A glutamate sits amid the strands of the binding site on the PKD domain of mouse low-density lipoprotein receptor-related protein 11, with hydrophobic side chains, threonines and an arginine nearby. The binder is an antibody Fv. Every structure and binding outcome described here comes from computational prediction, not measurement.

Target sequence: PVSKAGKDVVLHLPTDGVVLDGRESSDDHAIVLYEWTLQQGDPSSVDMKVPQPGTLRLSRLKEGAYIFQLTVTDSVGQRSSDNVSVTVLPRPYST

Starting design: VH: QVQLVQSGAEVKKPGASVKVSCKAFGYTFTEYLNHWVRQAPGQGLEWVGWINPYNGIINYAQKFQGRVTMTRDTSISTAYMELSRLRSDDTAVYYCARRDYTIPGMDIWGQGTMVTVSS VL: DIQMTQSPSSVSASVGDRVTIACRASESIERRLNWYQQRPGKAPQLLIYAASRLESGVPSRFSGSGSGTDFTLTINSLQPEDFATYYCQQYIGLSPTFGGGTKLEIK

Co-folded model of the target and the binder:
Amino acid sequence: PVSKAGKDVVLHLPTDGVVLDGRESSDDHAIVLYEWTLQQGDPSSVDMKVPQPGTLRLSRLKEGAYIFQLTVTDSVGQRSSDNVSVTVLPRPYST
Amino acid sequence: QVQLVQSGAEVKKPGASVKVSCKAFGYTFTEYLNHWVRQAPGQGLEWVGWINPYNGIINYAQKFQGRVTMTRDTSISTAYMELSRLRSDDTAVYYCARRDYTIPGMDIWGQGTMVTVSS
Amino acid sequence: DIQMTQSPSSVSASVGDRVTIACRASESIERRLNWYQQRPGKAPQLLIYAASRLESGVPSRFSGSGSGTDFTLTINSLQPEDFATYYCQQYIGLSPTFGGGTKLEIK
Repeated sequence: PVSKAGKDVVLHLPTDGVVLDGRESSDDHAIVLYEWTLQQGDPSSVDMKVPQPGTLRLSRLKEGAYIFQLTVTDSVGQRSSDNVSVTVLPRPYST
Repeated sequence: QVQLVQSGAEVKKPGASVKVSCKAFGYTFTEYLNHWVRQAPGQGLEWVGWINPYNGIINYAQKFQGRVTMTRDTSISTAYMELSRLRSDDTAVYYCARRDYTIPGMDIWGQGTMVTVSS
Repeated sequence: DIQMTQSPSSVSASVGDRVTIACRASESIERRLNWYQQRPGKAPQLLIYAASRLESGVPSRFSGSGSGTDFTLTINSLQPEDFATYYCQQYIGLSPTFGGGTKLEIK
């Protein structure tokens, strides 16, 4: 399989959510399992939900940098991983 | 309030089949894998298989291939495990459990269903 | 299938002791290892995931370490409620497997 976690994301507060889409991941055997893990960043500073296989909804992100990893597994057990970064910047001006 | 509630204990004869239900409460059933794990009296945990309730994809342990069928009914948030051609060494407590795709552990388990196979 | 070997199979200890339980995989599982606690008559409960991360609500006296094939669960300052059976479980790929368990008994 080939995991594709999507393009890196930059957000500016107050925007604190994004959906990562790994459904462009491919394989010549069907992908049967998608897993999203936080590789870098504070796990207490983000809510993660998987509304459907291959997607990750992030919400309540705090200022900082995060790296998420998408691992895909095909029907014969072969795996591939891809990382995507999410950078959350402060408001451009104080509020 | 997040919980899995399983059907009641079963007593079966060798050669019969059993179907155990597992109803999800307090969370979106289709967003988590549903696993089945059994434990014979005094023994350790043995994985039986999983079903993805979103799309119905299954994966069974090799030991149970050909004897187990896992299904689900998303309209009532319920997973099922059916084990056929029962034998005495299938006597065990059968647990269902959910697995998060982001925290990859079985974080919520059902109460277990005792299945006794005896002649 | 990846075989998970736990040692010891049982251990006796006193309240306040430090206990270490080992788990070995037959091939590398990276850090894809969970630990579960099972009290008598109860369903297992997730303690640790990703080898070292504590599940929500788990006391800080529990810790996990290791990667590759060798992993440990450590309980610092044992409490009465910690007397249970502990299982490791790998999740690298489609077919998770459990270790044989380690029963922790009061001395």

Numbering is sequential along each chain, and binder residues are marked heavy or light. Initially, that glutamate, target Glu35, forms salt bridges with heavy Arg99 and light Arg32. Heavy Tyr101 makes a backbone hydrogen bond with target Trp36, while light CDR3 lies against target Val32, Leu33, Thr73 and Arg79. Each mutant is made from, and compared with, the working design, meaning the best so far.

What happens when heavy p.Asn55Met and p.Ile57Gly, in CDR2, are combined with light p.Gly93Trp, in CDR3?

Predicted binding is far weaker. The mutant cannot be placed reliably on the target, so its contacts are unknown. Glycine removes the side chain that rested on target Val32, and tryptophan may be too bulky where light Gly93 skirted target Leu33, Thr73 and Arg79.

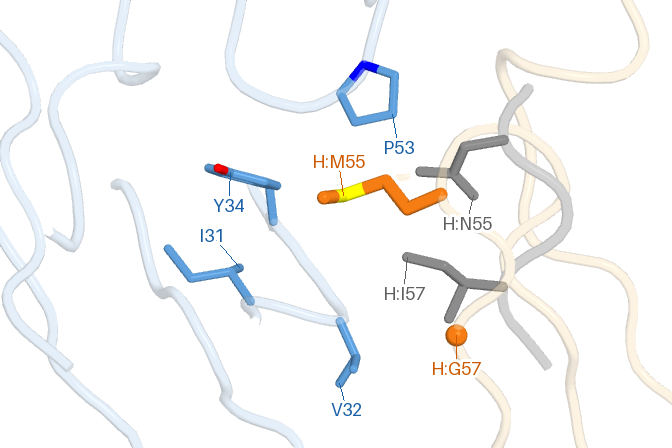
Heavy p.Asn55Met and p.Ile57Gly near target Val32 and Pro53, with old side chains gray, new ones orange and target residues blue. Dashes in these pictures mark polar contacts in a single prediction; the text goes by what most predictions agree on, which may be fewer bonds.

How does heavy p.Tyr101Val fare alongside light p.Glu30Trp, p.Arg53Asn and p.Ile92Tyr?

The mutant scores below the working design. In heavy CDR3, valine keeps the backbone bond to target Trp36 but no longer reaches target Leu33. Light Tyr92 adds hydrogen bonding to target Arg79, which may not make up for losing light Glu30's salt bridge to that arginine and light Arg32's hydrogen bond to target Thr71.

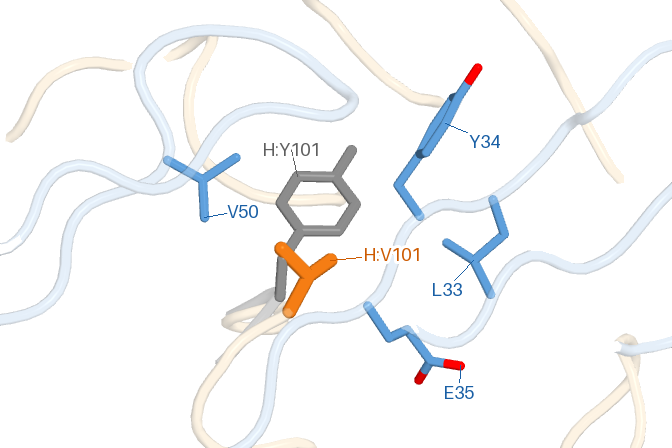
Heavy p.Tyr101Val beside target Leu33 and Val50.

What comes of heavy p.Asn55Asp with light p.Arg31Lys, p.Ser52Asn and p.Ile92Leu?

The result is a slight predicted loss. Light Leu92 leans on target Arg79 as isoleucine did, and the other mutated residues have little or no contact. Elsewhere, heavy Glu31 gains a salt bridge to target Arg57, but light Arg32 loses its hydrogen bond to target Thr71, which may tip the balance.

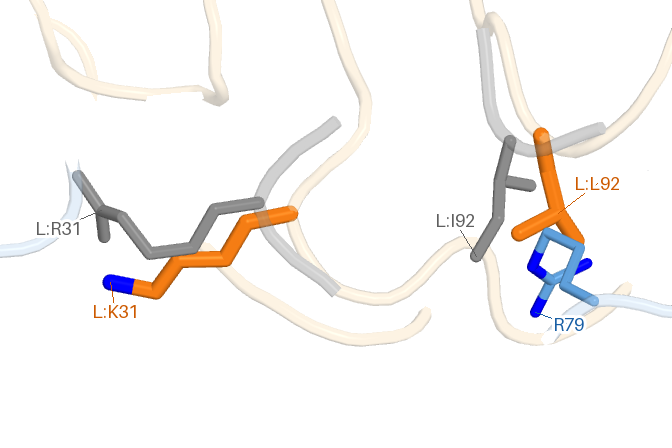
Light p.Ile92Leu and p.Arg31Lys with target Arg79.

Do heavy p.Glu31Ile, in CDR1, and light p.Tyr91Arg, in CDR3, help or hurt?

They are predicted to destabilize the complex. Heavy Ile31 covers target Val50 and Pro51 as glutamate did, and light Arg91 forms a new salt bridge with target Glu35. However, heavy Tyr101 loses its hold on target Leu33 and its backbone bond to target Trp36, suggesting that an extra charge pair cannot pay for disturbing heavy CDR3.

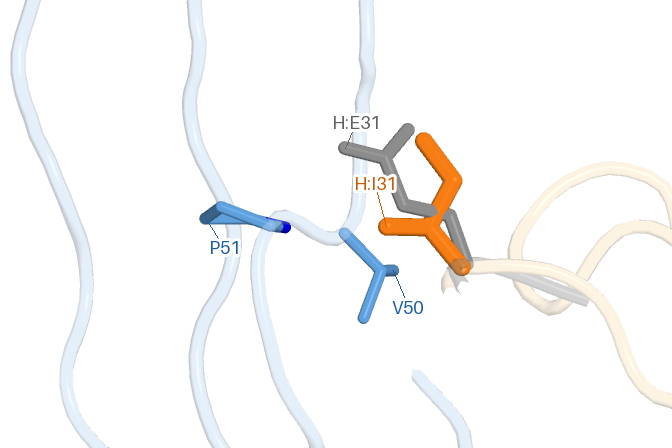
Heavy p.Glu31Ile next to target Val50 and Pro51.

What if the heavy chain takes p.Glu31Met, p.Leu33Ile, p.Trp50Leu and p.Thr102Leu?

A large predicted loss follows, with no dependable binding arrangement. The original residues lay along target Val32, Leu33, Met48, Val50 and Pro51. Hydrophobic replacements might seem suited to that surface, but reshaping several loops together may spoil the fit. No single mutation can be blamed.

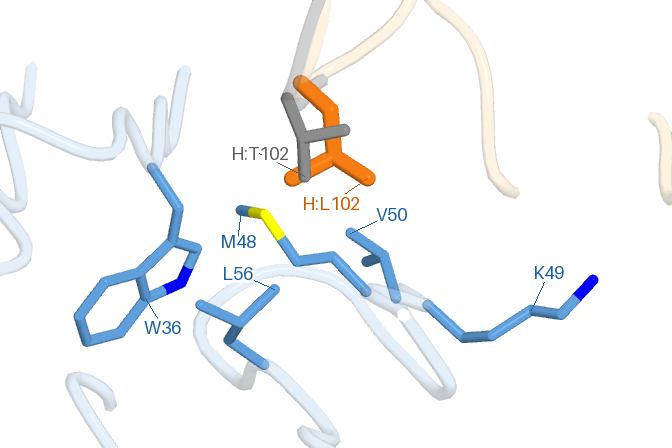
Heavy p.Thr102Leu among target Trp36, Met48 and Val50.

How does the complex respond to heavy p.Ile57Phe, p.Tyr101Met and p.Pro104Arg with light p.Ile92Glu?

Predicted binding is about the same, so the starting design stays. Where proline only grazed target Glu35, heavy Arg104 forms a salt bridge and also reaches target Thr37 and Thr71. Light Glu92 pairs with target Arg79, while heavy Met101 keeps the backbone bond but leaves target Val50. The cost of stripping water from the new charges may cancel their benefit.

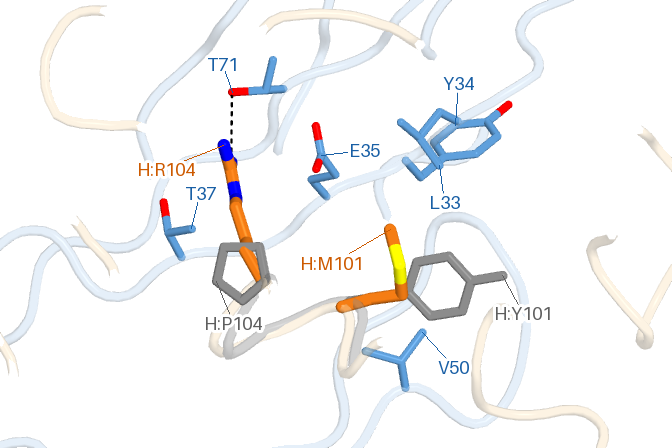
Heavy p.Tyr101Met and p.Pro104Arg with target Leu33, Glu35, Thr37 and Thr71.

What is the effect of heavy p.Tyr54His and p.Thr102Ile plus light p.Arg32Lys?

Predicted binding is weaker. Heavy His54 still meets target Gln52 and Pro53, and heavy Ile102 extends from target Met48 to Lys49 and Val50. In CDR1, though, light Lys32 loses the salt bridge to target Glu35 and the hydrogen bond to target Thr71. Lysine keeps the charge but lacks arginine's broad hydrogen-bonding tip, a plausible reason for the decline.

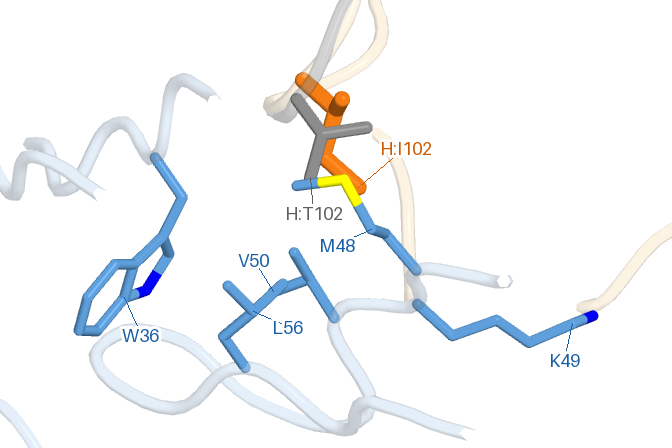
Heavy p.Thr102Ile near target Met48, Lys49 and Val50.

Where does a mutant with heavy p.Asn55Asp and p.Tyr101Phe stand?

It scores slightly above the working design and replaces it. Heavy Phe101 retains the contacts with target Leu33 and Val50 and the backbone bond to target Trp36, while heavy Asp55 still just brushes target Pro53. Dropping the hydroxyl may suit the ring's hydrophobic neighbors, though the unchanged contacts cannot say which mutation matters.

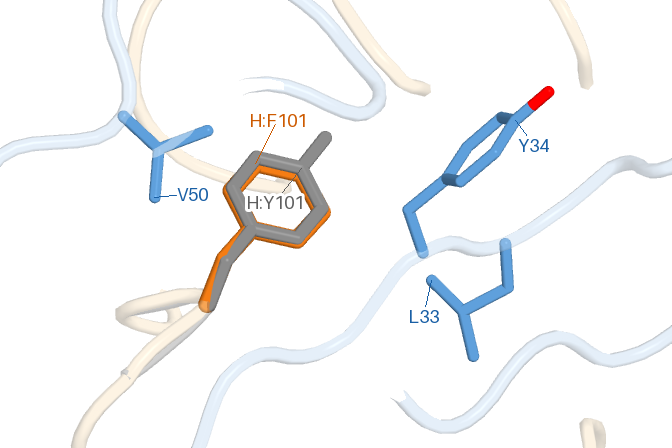
Heavy p.Tyr101Phe with target Leu33, Tyr34 and Val50.

What follows from pairing heavy p.Leu33Ile with light p.Gly93Glu?

The pair brings a predicted loss. Heavy residue 33 only skims target Leu33 either way, and light Glu93 gives up glycine's faint contact with target Arg79 without forming a salt bridge. These contacts explain little, but light CDR3 may need glycine's small size or backbone freedom.

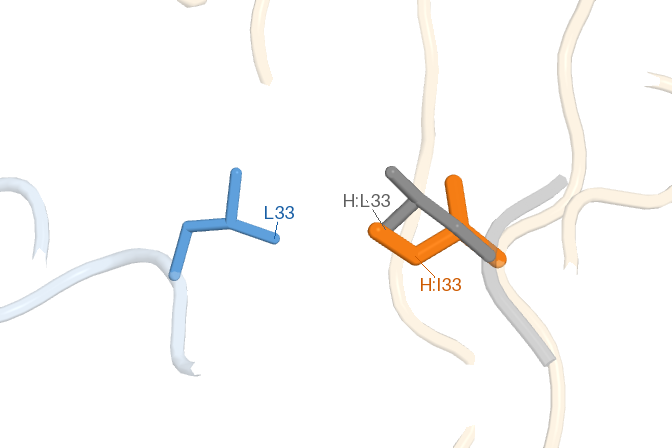
Heavy p.Leu33Ile beside target Leu33.

What happens when the CDR3 loops receive heavy p.Pro104Leu and light p.Tyr91Ser, p.Ile92Leu and p.Pro96Thr?

Predicted binding is stronger, and all four mutations carry forward. Heavy Leu104 settles against target Glu35 and Thr37, apparently filling space that proline left open. Light Leu92 stays on target Arg79, though without isoleucine's backbone hydrogen bond, and light Ser91 and Thr96 make little or no contact. Elsewhere, light Arg53 gains a hydrogen bond to the backbone of target Leu38. The credit belongs to the combination.

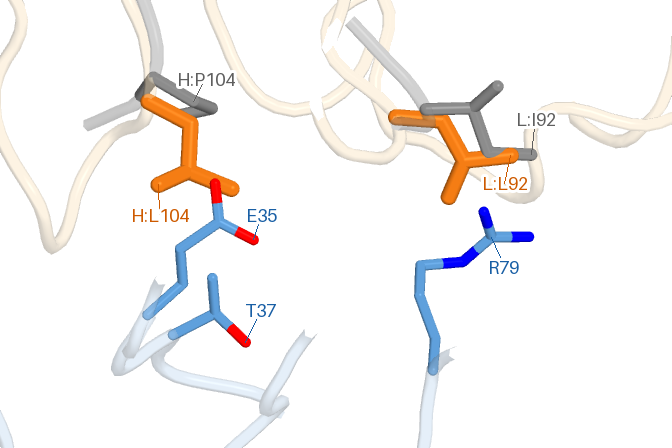
Heavy p.Pro104Leu and light p.Ile92Leu with target Glu35, Thr37 and Arg79.

How do heavy p.Tyr54Ile and p.Thr102Lys perform with light p.Leu94Tyr?

They are predicted to destabilize the complex greatly. Heavy Lys102 and light Tyr94 gain hydrogen bonds to the target backbone at Met48 and Ser75, respectively. Yet light residue 94 lets go of target Leu33, heavy residue 54 of target Gln52, and heavy Phe101 of target Val50. The new polar bonds seem a poor exchange for that packing.

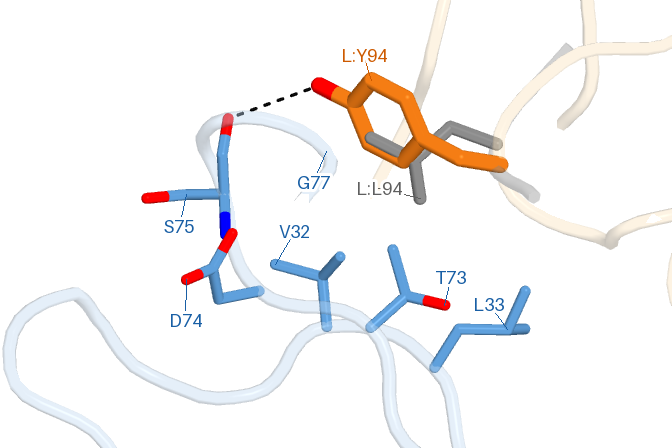
Light p.Leu94Tyr among target Val32, Leu33, Thr73 and Ser75.

What results from heavy p.Ile58Thr with light p.Ile29Val, p.Arg31Lys and p.Glu55Gln?

Predicted binding is essentially unchanged, and the mutations are not kept. None of these positions holds a lasting contact with the target before or after, which probably explains their tolerance.

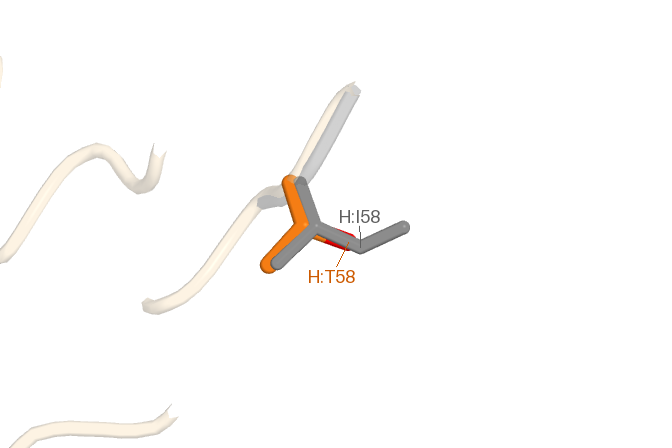
Heavy p.Ile58Thr, with no target residue close enough to draw.

And if heavy p.Ile58Thr comes with light p.Arg31Lys, p.Glu55Gln and p.Thr96Ser?

This mutant scores about level with the working design, which stays. Although light residue 96 belongs to CDR3, neither threonine nor serine there engages the target steadily, and the same holds for the other mutated positions.

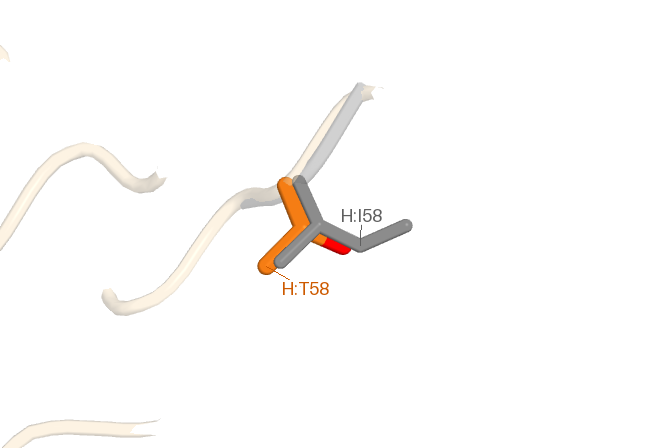
Heavy p.Ile58Thr, shown without any target residue in range.

What do heavy p.Gly56Ala and p.Arg99Gly do together with light p.Ile29Val?

They give a slight predicted gain and enter the working design. Heavy Gly99 forfeits arginine's salt bridge to target Glu35, and the other two positions stay clear of the target, so contacts do not explain the gain. With light Arg32 already pairing with that glutamate, the heavy arginine may be dispensable.

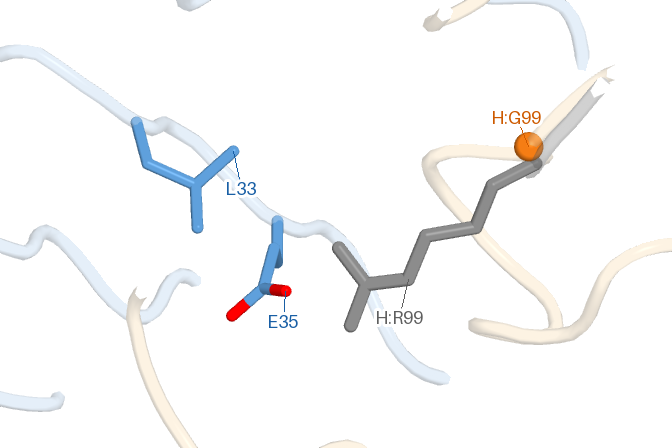
Heavy p.Arg99Gly near target Leu33 and Glu35.

How does a mutant carrying heavy p.Ile57Val and p.Phe101Tyr with light p.Gly93Ser compare?

Its predicted binding is weaker. Both heavy positions keep their contacts, but light Ser93 loses glycine's glancing approach to target Leu33, Glu35 and Thr73, and light Arg53 releases the backbone of target Leu38. This fits a preference for heavy Phe101, light Gly93 or both, without separating them.

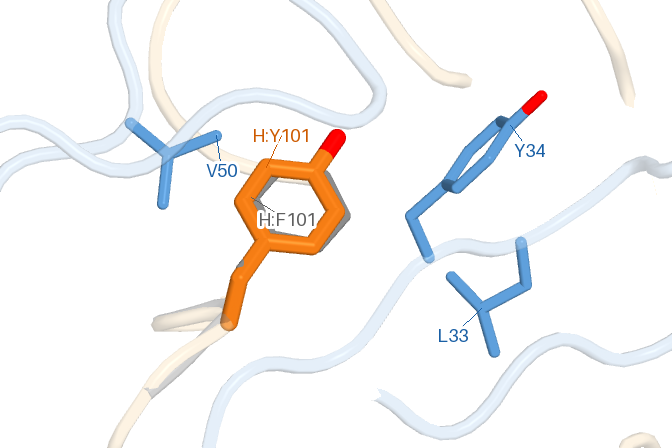
Heavy p.Phe101Tyr beside target Leu33, Tyr34 and Val50.

What is the outcome of heavy p.Glu31Met, p.Asn52Ser and p.Phe101Val with light p.Arg53Phe?

The set is predicted to destabilize the complex. Heavy Val101 again keeps the backbone bond yet falls short of target Leu33. In CDR2, light Phe53 rests on target Pro43 but cannot donate arginine's hydrogen bond to target Leu38. Those losses seem to outweigh additions such as heavy Met31 reaching target Lys49.

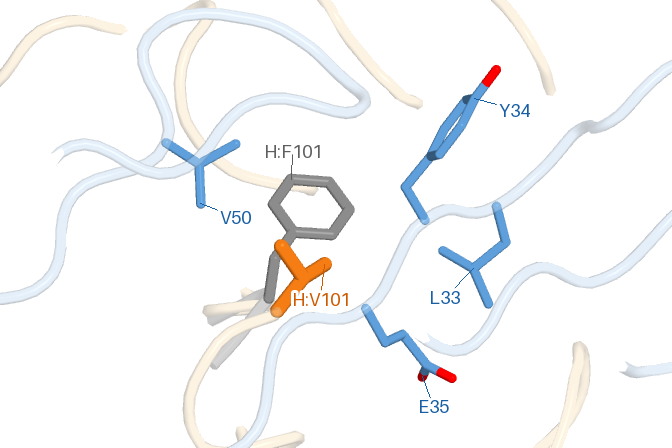
Heavy p.Phe101Val with target Leu33, Glu35 and Val50.

What about light p.Val29Ile and p.Arg31Lys, both in CDR1?

There is no clear predicted gain or loss, and the working design stands. Neither conservative replacement engages the target. Heavy Tyr54 loses a hydrogen bond to target Gln52, and light Arg53 trades its bond to target Leu38 for contact with target Pro43, suggesting that neither bond is essential.

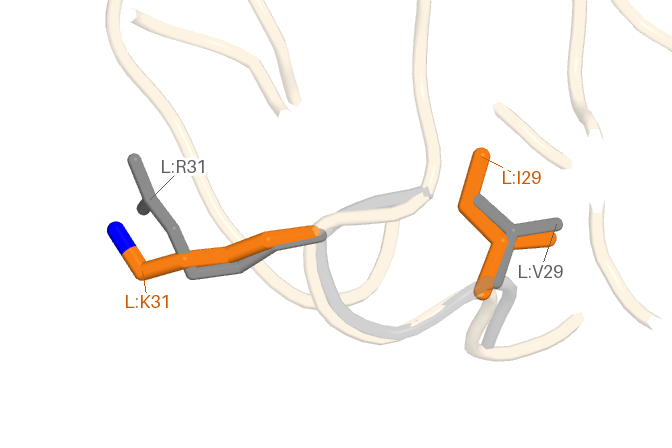
Light p.Val29Ile and p.Arg31Lys, with no target residue near enough to show.

What happens when light p.Ser91Asp accompanies light p.Val29Ile and p.Arg31Lys?

Predicted binding again holds about steady, and nothing is adopted. Aspartate might be expected to repel target Glu35, but light Asp91, like serine, sits only at the fringe of that residue, perhaps too loosely for its charge to matter.

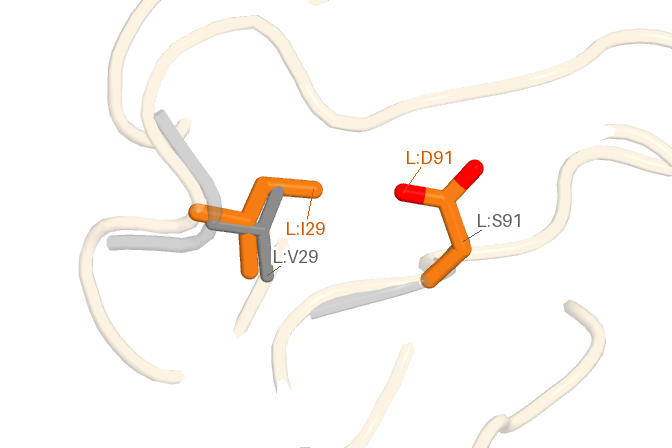
Light p.Ser91Asp and p.Val29Ile, with no target residue within drawing range.

How does heavy CDR3 respond to p.Phe101Trp, p.Thr102Ile and p.Leu104Val?

The mutant scores far below the working design. Heavy Trp101 still covers target Leu33 and Val50 but loses the backbone bond to target Trp36, possibly because its larger ring displaces the loop. Heavy Ile102 stays on target Met48, while the shorter heavy Val104 reaches target Thr37 but no longer Glu35. Both losses may contribute.

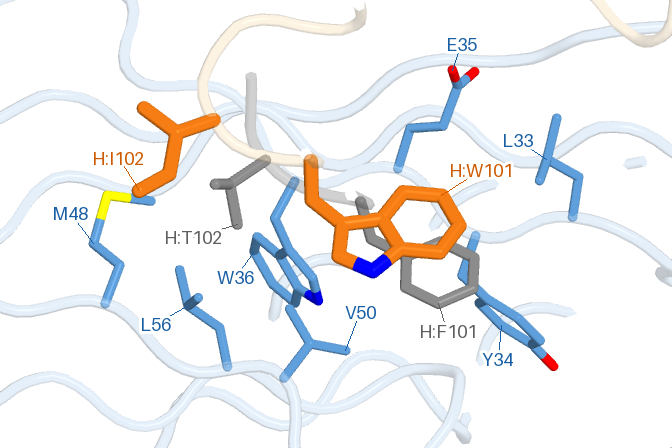
Heavy p.Phe101Trp and p.Thr102Ile among target Leu33, Trp36, Met48 and Val50.

The best design overall carries heavy p.Asn55Asp, p.Gly56Ala, p.Arg99Gly, p.Tyr101Phe and p.Pro104Leu, with light p.Ile29Val, p.Tyr91Ser, p.Ile92Leu and p.Pro96Thr. Its predicted binding is far stronger than the starting design's, and its interface is modelled with confidence.

Final design: VH: QVQLVQSGAEVKKPGASVKVSCKAFGYTFTEYLNHWVRQAPGQGLEWVGWINPYDAIINYAQKFQGRVTMTRDTSISTAYMELSRLRSDDTAVYYCARGDFTILGMDIWGQGTMVTVSS VL: DIQMTQSPSSVSASVGDRVTIACRASESVERRLNWYQQRPGKAPQLLIYAASRLESGVPSRFSGSGSGTDFTLTINSLQPEDFATYYCQQSLGLSTTFGGGTKLEIK

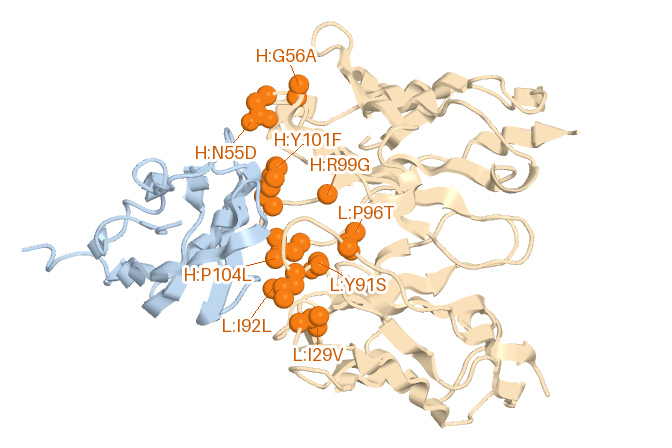
The whole final complex, with the target pale blue, the binder pale orange and side chains that differ from the start as orange spheres.

Against this target, the predictions favor close fit over added charge pairs, although grouped mutations make each preference an inference. Heavy CDR3 does best with phenylalanine at 101, spanning target Leu33 and Val50 while its backbone bonds to target Trp36, threonine at 102 against target Met48, and leucine at 104 over target Glu35 and Thr37. Heavy Glu31, Tyr54 and Ile57 extend the interface across target Val50 to Pro53 and Val32.

In the light chain, the predictions favor arginine at 32 for target Glu35 and Thr71, an aliphatic side chain at 92 against target Arg79, glycine at 93, and leucine at 94 on the patch around target Val32 and Leu33. They argue against valine or tryptophan at heavy 101, larger residues at heavy 102, lysine at light 32, replacing light Gly93, and any new polar contact that costs the packing on target Leu33 or the backbone bond to target Trp36.